# Designing a nanobody against ClpS

The target is the Clp protease adaptor ClpS from the Bacteroidota/Chlorobiota group.

Target sequence: MTQANKPASTEETLELEDVETSASEPWRVILYNDEDHTFEEVIAQLIKAIQCTREKASQLTFEVHHHGSAVVYEGEFDKALRVKAILEEIDLITEIKG

Starting nanobody, numbered sequentially like the target: EVQLVESGGGLVQPGGSLRLSCAASGRVSFDRYAAWYRQAPGKGRELVAGIDSAGSKFYADSVKGRFTISRDNAKNTLYLQMNSLRPEDTAVYYCVAIQPPDSGGYIYLGTVIDYWGQGTLVTVSS

The predicted pose of the binder on its target:
């Protein structure tokens, strides 16, 4: 243990330098296009999974249709797992990327 | 045969307004899902605004509060009212109607038919 204990440590020095905590990328849930679900089914399941407005769910559904996929959630891993599980209740095709 | 025709584009000063129209003909209609996309020079096509089958409207973040999408099903026409225009709104604007392969069918994510217009140029410059 070195001068780093000046800390009081715990204190001021550590506060100043800890930029690395901001470098972590959020976890992303990706929804992919498929031929087995209607627009309305996807819209309804997105509202259930991410608790968004119908306007947002429709926007994401258009993006999945026209671009092949969309990021439907960014955030903490535990929530990403829950979103993925809810989307997959109706067999939507999803992936988590970090 | 051309099934969607955009009009209303042109040259406008920053801060100005334009109203785009898109007339559909034949079996194509705007009563299910419809949208406006745009493509700026050297960039990909991006969603600007859309209307879903329930009439819910959505907008790209860059245009919220400035643009309004609407449709008139009796005239089979989709509109985009563009206010407070900026140079970065310069693009070719396209309308799209999303239709099932069969008349009256369900609109499945991967098998619907997109009908695109030919585009109308909007230039925002002083």
């Amino acid at each position: 243990m070195t001068q780093a204990n000046k800390p009081a440590s715990t204190e001021e020095t550590l506060e100043l330098e800890d930029v690395e905590t901001s470098a972590s990328e959020p976890w992303r849930v990706i929804l992919y296009n498929d031929e087995d679900h209607t627009f309305e089914e996807v819209i309804a399941q997105l509202i259930k999974a991410i608790q968004c407005t119908r306007e947002k769910a429709s926007q994401l559904t258009f993006e999945v249709h026209h671009h092949g996929s969309a990021v439907v959630y960014e955030g903490e891993f535990d929530k990403a797992l829950r979103v993925k599980a809810i989307l997959e209740e109706i067999d939507l095709i999803t992936e988590i990327k970090g | 045969e051309v099934q969607l025709v955009e009009s209303g584009g042109g040259l406008v000063q920053p801060g100005g307004s334009l109203r785009l129209s898109c007339a559909a003909s034949g079996r194509v209609s705007f009563d299910r899902y419809a949208a406006w996309y745009r493509q700026a020079p050297g960039k990909g096509r991006e969603l600007v605004a859309g209307i879903d089958s329930a009439g819910s409207k959505f907008y790209a973040d860059s245009v919220k509060g400035r643009f309004t999408i609407s449709r008139d099903n009796a005239k089979n026409t989709l509109y985009l009212q563009m206010n407070s225009l900026r140079p970065e709104d310069t693009a070719v604007y396209y309308c799209v109607a999303i239709q099932p392969p069969d008349s009256g069918g369900y609109i499945y994510l991967g098998t619907v038919i997109d009908y695109w217009g030919q585009g109308t140029l909007v230039t925002v410059s002083s």

Every structure and effect described here is a computed prediction, and none comes from a measurement.

1. What happens when the starting design, our first incumbent, takes D52G in CDR2 and Y108L in CDR3? Predicted affinity is far lower. The binder's Asp52 forms a salt bridge with target Arg54 and a hydrogen bond to target Ser58, and glycine can supply neither. The binder's Tyr108 lies along target Asp36, His37 and Thr38, whereas leucine reaches only Thr38. Neighboring CDR2 contacts also disappear, and either substitution could contribute to the drop.

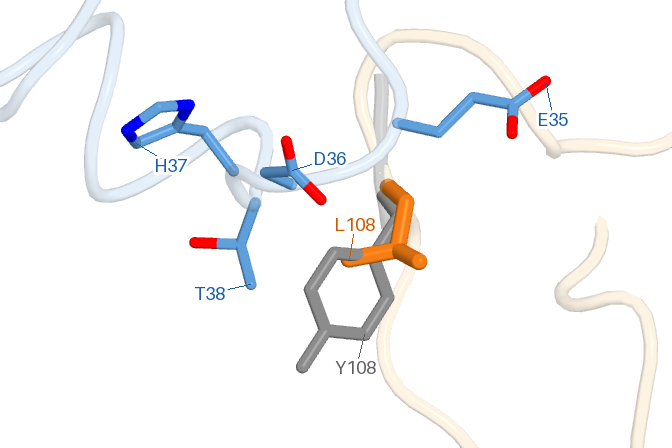
Y108L beside target Glu35, Asp36, His37 and Thr38, with the old side chain gray, the new one orange and the target's residues blue. Here and below, any dashes link polar atoms that lie close in one sampled model; the text goes by what most predictions agree on, which may be fewer bonds.

2. Does adding a side chain in CDR3 with G110N change anything? The design ranks about the same, so glycine stays. The binder's Gly110 makes a backbone hydrogen bond with target Asp34. Asparagine instead rests against target Asn33, Asp34 and Glu35, while binder Val112 slips off target His65. The gains and losses may roughly cancel.

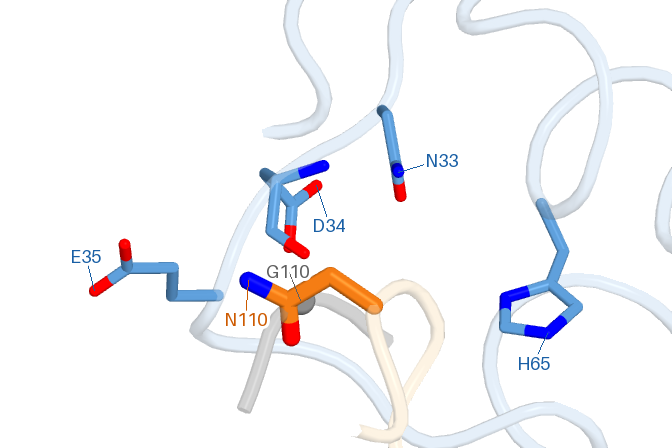
G110N with target Asn33, Asp34, Glu35 and His65.

3. What does K57T in CDR2 do? Predicted affinity is essentially unchanged, and the substitution is not kept. Lysine and threonine both only graze target Glu55, which suggests that the lysine's positive charge gains little from this acidic neighbor.

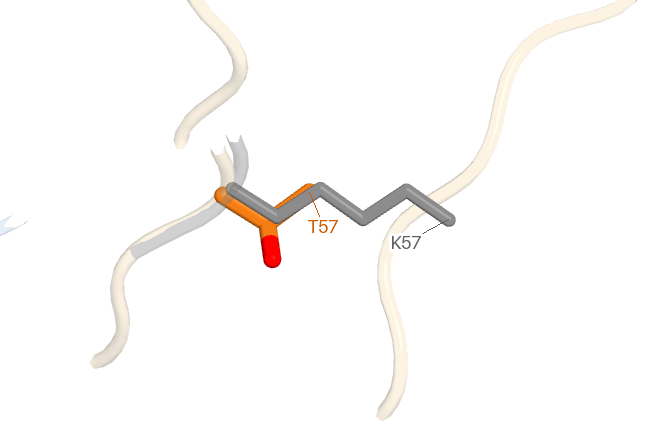
K57T, with no target residue near enough to be drawn.

4. How do the conservative CDR3 substitutions I107V and L109I fare? They are predicted to boost binding, and both enter the incumbent. The binder's Val107 keeps the backbone hydrogen bond and packing that isoleucine has with target Phe39. Its Ile109 stays against target Asn33, Phe39 and Val42, trades contact with Val64 for Asp34, and adds a backbone hydrogen bond to Asn33. The loop may sit more snugly, although neither substitution can take the credit alone.

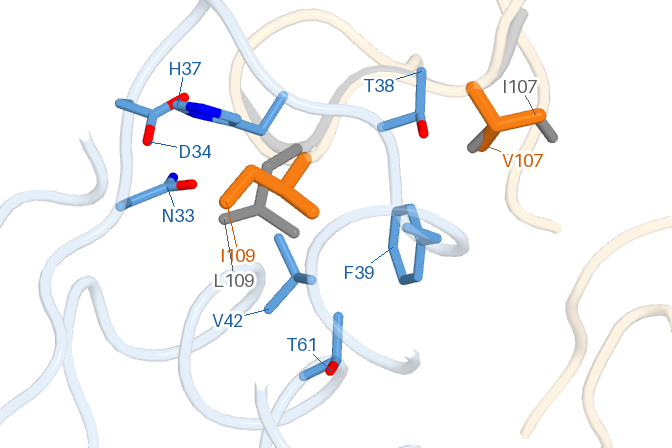
L109I and I107V among target Asn33, Asp34, His37, Phe39 and Val42.

5. What follows from I109V and D114F, both in CDR3? The variant ranks far lower and is set aside. In the incumbent, Ile109 fits against target Phe39 and Val42, and Asp114 hydrogen-bonds to target His65 and His66. The variant cannot be placed reliably on the target, so its contacts are unknown. On chemical grounds, valine would fill less space and phenylalanine could not reproduce the aspartate's hydrogen bonds.

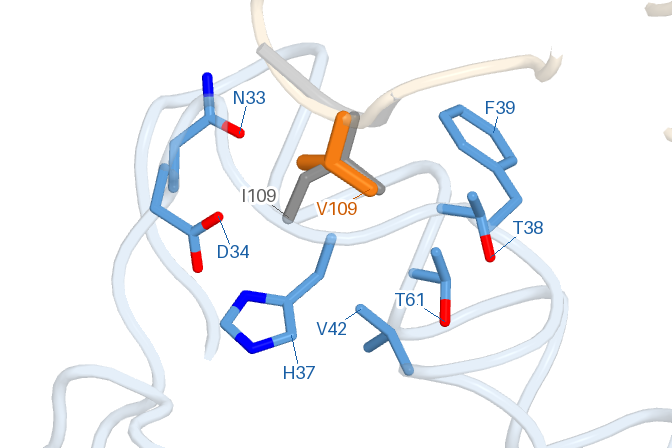
I109V with target Asn33, Asp34, His37, Phe39 and Val42.

6. And if D114G is made alone? The predicted effect is negative, so aspartate remains. Glycine makes no lasting contact with the target: the hydrogen bonds to its His65 and His66 vanish, and binder Val112 also leaves His65. With just one substitution involved, the cost belongs to position 114, whose carboxylate probably fastens this end of CDR3 to the histidines.

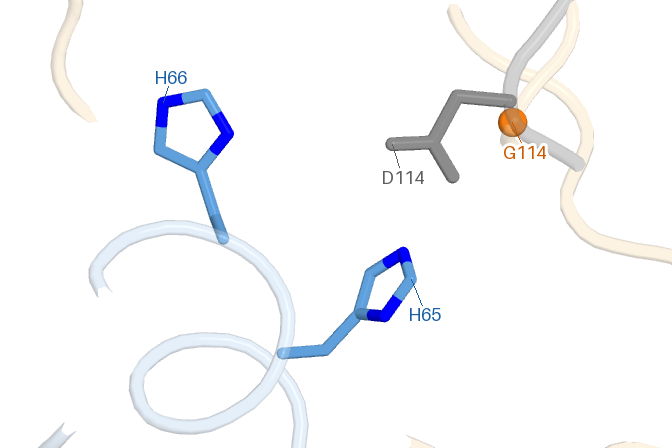
D114G next to target His65 and His66.

7. Where does the design land with A34S in CDR1 and a return to leucine, I109L? It ranks about level with the incumbent, which is retained. Binder residue 34 only brushes target Phe62, as either alanine or serine. Leu109 gives up the contact with target Asp34 and the hydrogen bond to Asn33, but still meets Phe39 and Val42 and keeps its backbone bonds with His37 and His65. This hydrophobic site appears to accept either isomer.

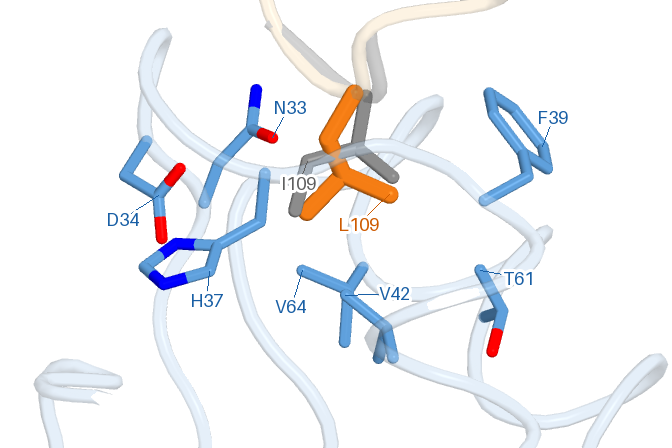
I109L among target Asn33, His37, Phe39, Val42 and Val64.

8. What comes of pairing A54Q in CDR2 with Y108D in CDR3? Predicted affinity hardly moves, and neither is adopted. The binder's Gln54 leans on target Arg54, which alanine scarcely reaches. Asp108, however, loses the tyrosine's contacts with target Asp36, His37 and Thr38, and binder Tyr106 and Val107 also let go. The glutamine may compensate, but the contacts do not explain why so much loss costs so little.

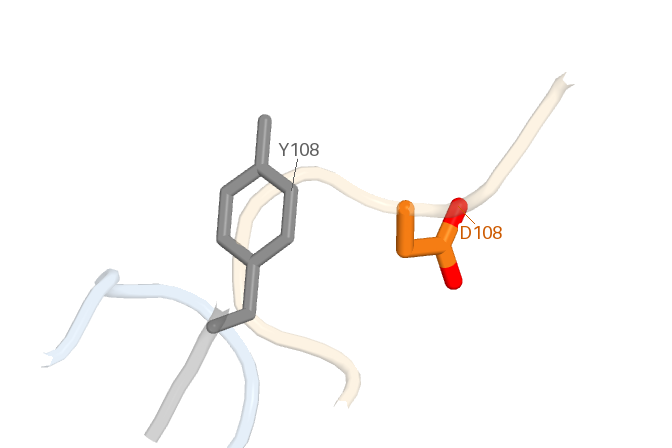
Y108D, with the old binder laid onto the new pose and no target residue close enough to be drawn.

9. How does the incumbent respond to A35G in CDR1 and F58Y in CDR2? The pair is predicted to diminish binding and is dropped. The binder's Phe58 spreads over Glu55, Ser58, Gln59 and Phe62 on a target helix, while tyrosine retains only Gln59. Gly35 lacks the methyl group that meets target Phe62, and binder Ile98 loses that ring too. Uncovering Phe62 is a plausible cause, and both substitutions may share in it.

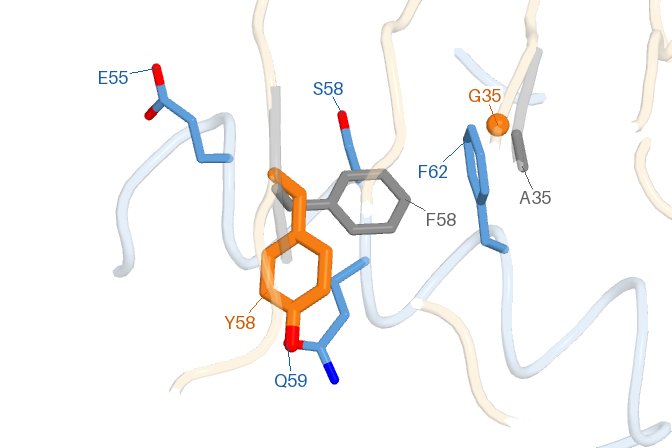
F58Y and A35G facing target Glu55, Ser58, Gln59 and Phe62.

10. What about two more polar side chains, Y59E in CDR2 and V112N in CDR3? Predicted affinity is higher, and this variant becomes the incumbent. Binder residue 59 only skims target Gln59 before and after. Asn112 draws back from target Phe39 and His65, against which valine rests, while binder Ile109 gains packing on target His37. A small adjustment of CDR3 might help, but the contacts offer no clear explanation.

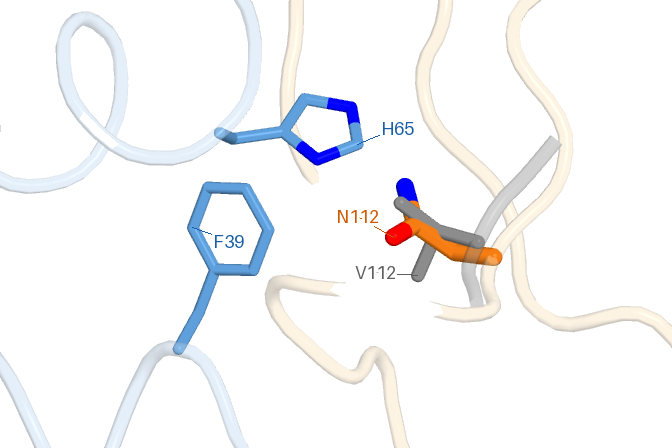
V112N near target Phe39 and His65.

11. What is the result of combining F58Y with D114Q? The predicted effect is strongly negative, and the incumbent stands. The binder's Tyr58 holds target Gln59 and Phe62 but loses Glu55 and Ser58. Gln114, longer than aspartate and uncharged, hardly reaches target His65 and bonds to neither it nor His66. The loss at 114 echoes step 6, and loosened packing on the helix probably adds to it.

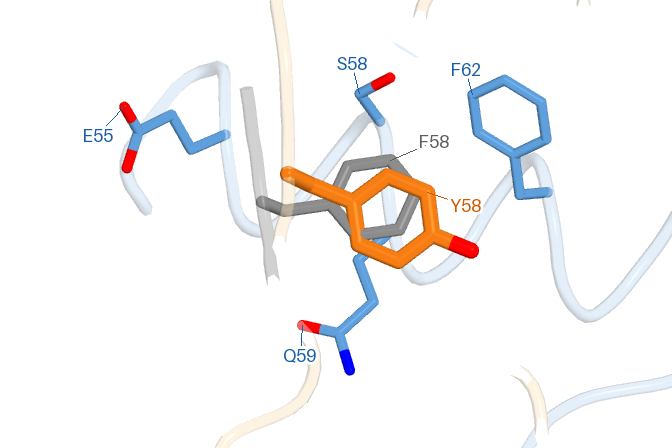
F58Y alongside target Glu55, Ser58, Gln59 and Phe62.

12. How do histidines serve in CDR2 and CDR3, as F58H and I98H? The design ranks far lower, so both are discarded. The binder's His58 keeps most of the phenylalanine's partners, losing target Glu55. Ile98 is nestled among target Phe39, Phe62, His65 and His66, whereas His98 makes only glancing contact, and binder Asp114 loses its bond to His66. Polar imidazole rings seem a poor substitute for hydrocarbon on this largely aromatic surface.

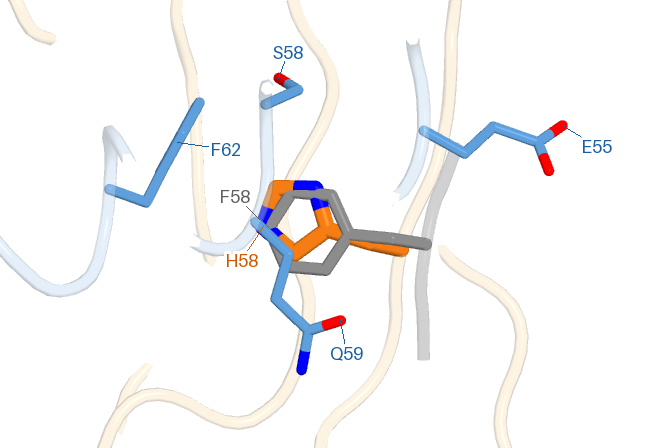
F58H with target Glu55, Ser58, Gln59 and Phe62.

13. What does trimming a CDR3 side chain with N112A bring? It is predicted to boost binding, and alanine is carried forward. Like asparagine, it sits at the fringe of target Phe39 and His65. The contacts change nearby: binder Gly110 gains a backbone hydrogen bond to target Asn33, and Ile109 gives up its packing on target His37. The benefit may therefore be indirect, with a small residue letting the loop settle.

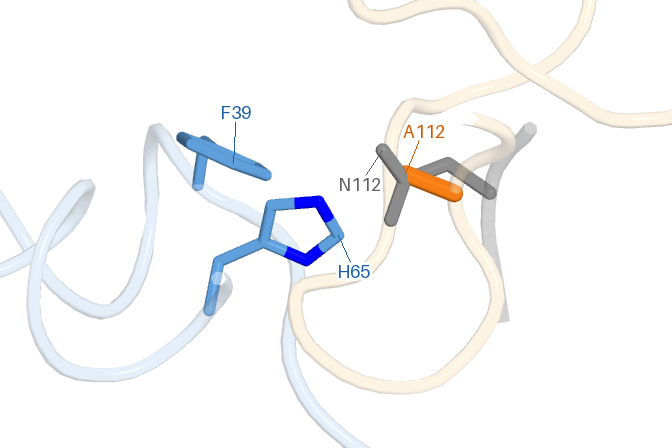
N112A beside target Phe39 and His65.

14. How does Y33P in CDR1 perform together with I109L? Predicted affinity is lower, leaving the incumbent in place. The binder's Pro33 still touches target Phe39 and Phe62 but cannot make the tyrosine's hydrogen bond to Glu40, and binder Ser53 loses its own bond to that glutamate. Leu109 remains against target Phe39 and Val42. Since leucine is tolerated in step 7, proline is the likelier cause.

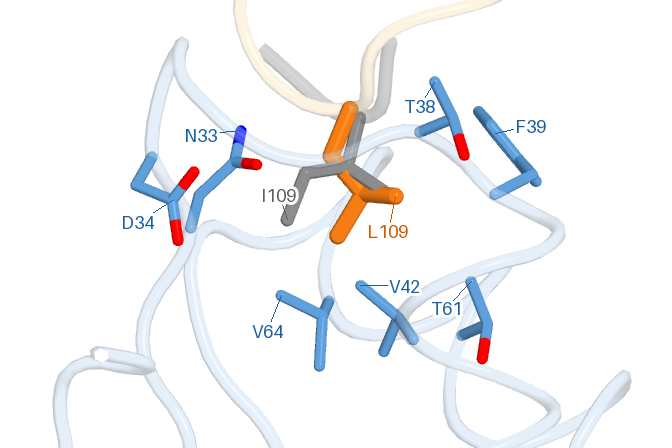
I109L surrounded by target Asn33, Phe39, Val42, Thr61 and Val64.

15. What if A54Y in CDR2 accompanies I109N in CDR3? The pair is predicted to diminish binding sharply and is not kept. The binder's Tyr54 adds contact with target Glu40 and Arg54, although Asp52 stops packing against target Ser58. Asn109 hydrogen-bonds to target Asn33 but loses Val42 and the backbone bond to His65. A polar amide in a hydrophobic site may cost more than the new contacts return, though the tyrosine's part is unresolved.

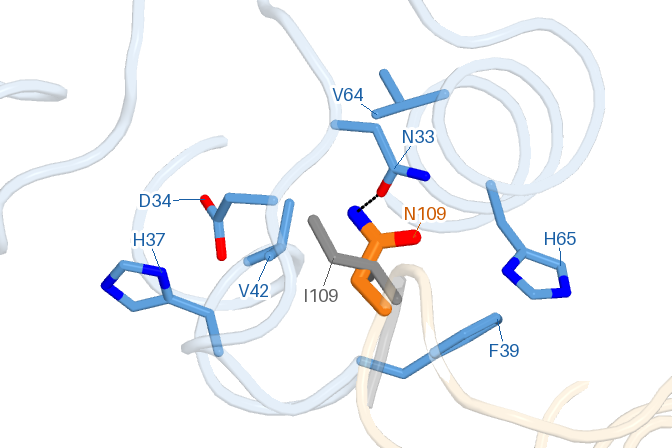
I109N among target Asn33, His37, Phe39, Val42 and His65.

16. Where does a charge reversal, D52R, lead when joined by Y108P? The variant ranks far below the incumbent and is rejected. The binder's Arg52 finds a salt bridge with target Glu40, but puts a positive charge beside target Arg54, the aspartate's former partner. Binder Ser53 and Ser56 lose their contacts, as in step 1, and Pro108 only skirts the target loop that tyrosine covers. Charge repulsion and lost packing could both contribute.

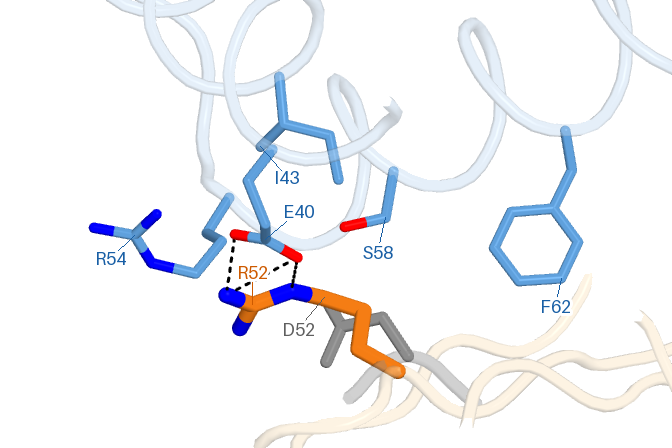
D52R with target Glu40, Ile43, Arg54, Ser58 and Phe62.

17. What is the effect of F58Y alongside I109H? Predicted affinity is much lower, and neither is retained. The binder's Tyr58 again holds only target Gln59, although framework Leu47 now meets target Phe62. His109 contacts target Asn33, Phe39, Val42 and Val64 but lacks the backbone bond to His65. Each substitution brings a polar group to a place held by hydrocarbon, which may be unfavorable even where packing persists.

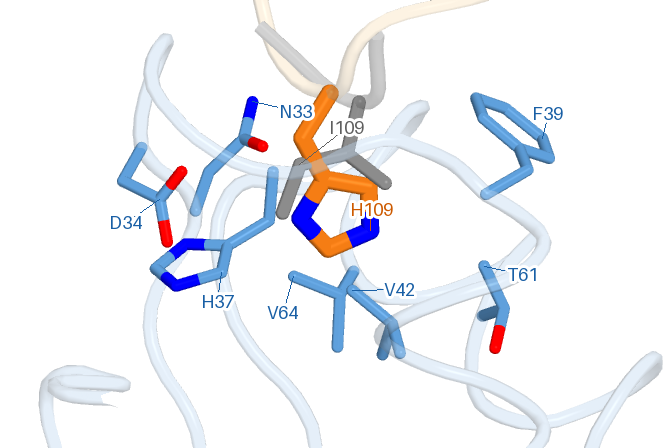
I109H amid target Asn33, His37, Phe39, Val42 and Val64.

18. How does Y33R in CDR1 fare with I109L? The predicted effect is large and negative, so the incumbent is unchanged. The binder's Arg33 stays against target Phe39 and Phe62 and forms a salt bridge with Glu40. Leu109 keeps its backbone bonds with target His37 and His65 but loses Asp34, Val42 and the bond to Asn33. These contacts do not readily explain so steep a fall. Perhaps a charge between target phenylalanines costs more than the salt bridge repays.

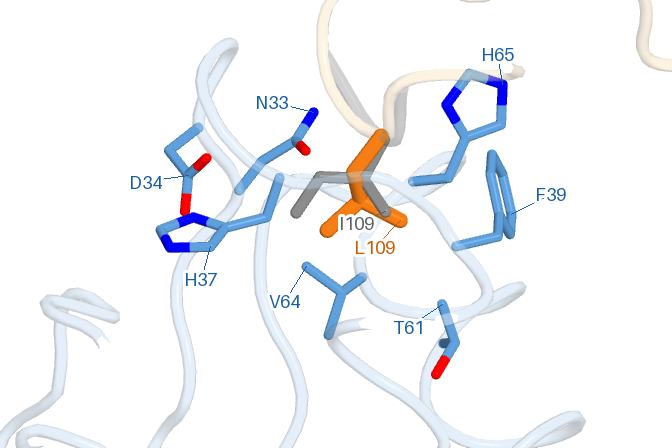
I109L with target Asn33, His37, Phe39, Thr61, Val64 and His65.

The best design overall is the incumbent from step 13. It carries Y59E, I107V, L109I and V112A relative to the start, ranks far higher, and has a confidently predicted interface.

Final sequence: EVQLVESGGGLVQPGGSLRLSCAASGRVSFDRYAAWYRQAPGKGRELVAGIDSAGSKFEADSVKGRFTISRDNAKNTLYLQMNSLRPEDTAVYYCVAIQPPDSGGYVYIGTAIDYWGQGTLVTVSS

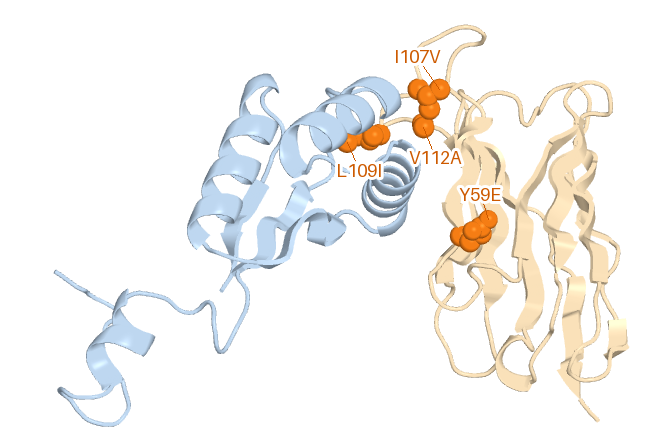
The whole final complex, with the target pale blue, the binder pale orange and side chains that differ from the start as orange spheres.

What, then, does ClpS want from a binder? The predictions favor nonpolar cover for target Phe39 and Phe62, supplied by the binder's Tyr33, Ala35, Phe58, Ile98, Val107 and Ile109. At binder position 109 they favor isoleucine, with leucine apparently tolerated, in a stretch of CDR3 whose backbone bonds to target Asn33, Asp34, His37 and Phe39. Nearby, at 112, a small alanine is preferred despite making little contact.

Around that core, the predictions favor matched polar partners: binder Asp52 for target Arg54 and Ser58, binder Tyr33 and Ser53 for target Glu40, and binder Asp114 for target His65 and His66. Framework Tyr37 also bonds to His66, though no step tests it. Binder positions 34, 57 and 110 appear more forgiving.

The predictions disfavor removing either aspartate, placing polar side chains at 98 or 109, exchanging Phe58 for tyrosine or histidine, and replacing Tyr33 with proline or arginine. Apart from the loss of Asp114, these warnings rest on paired substitutions, so each position's share is uncertain. Across the series, designs that preserve the hydrophobic core and its polar partners rank higher than those that disturb them while gaining a new salt bridge.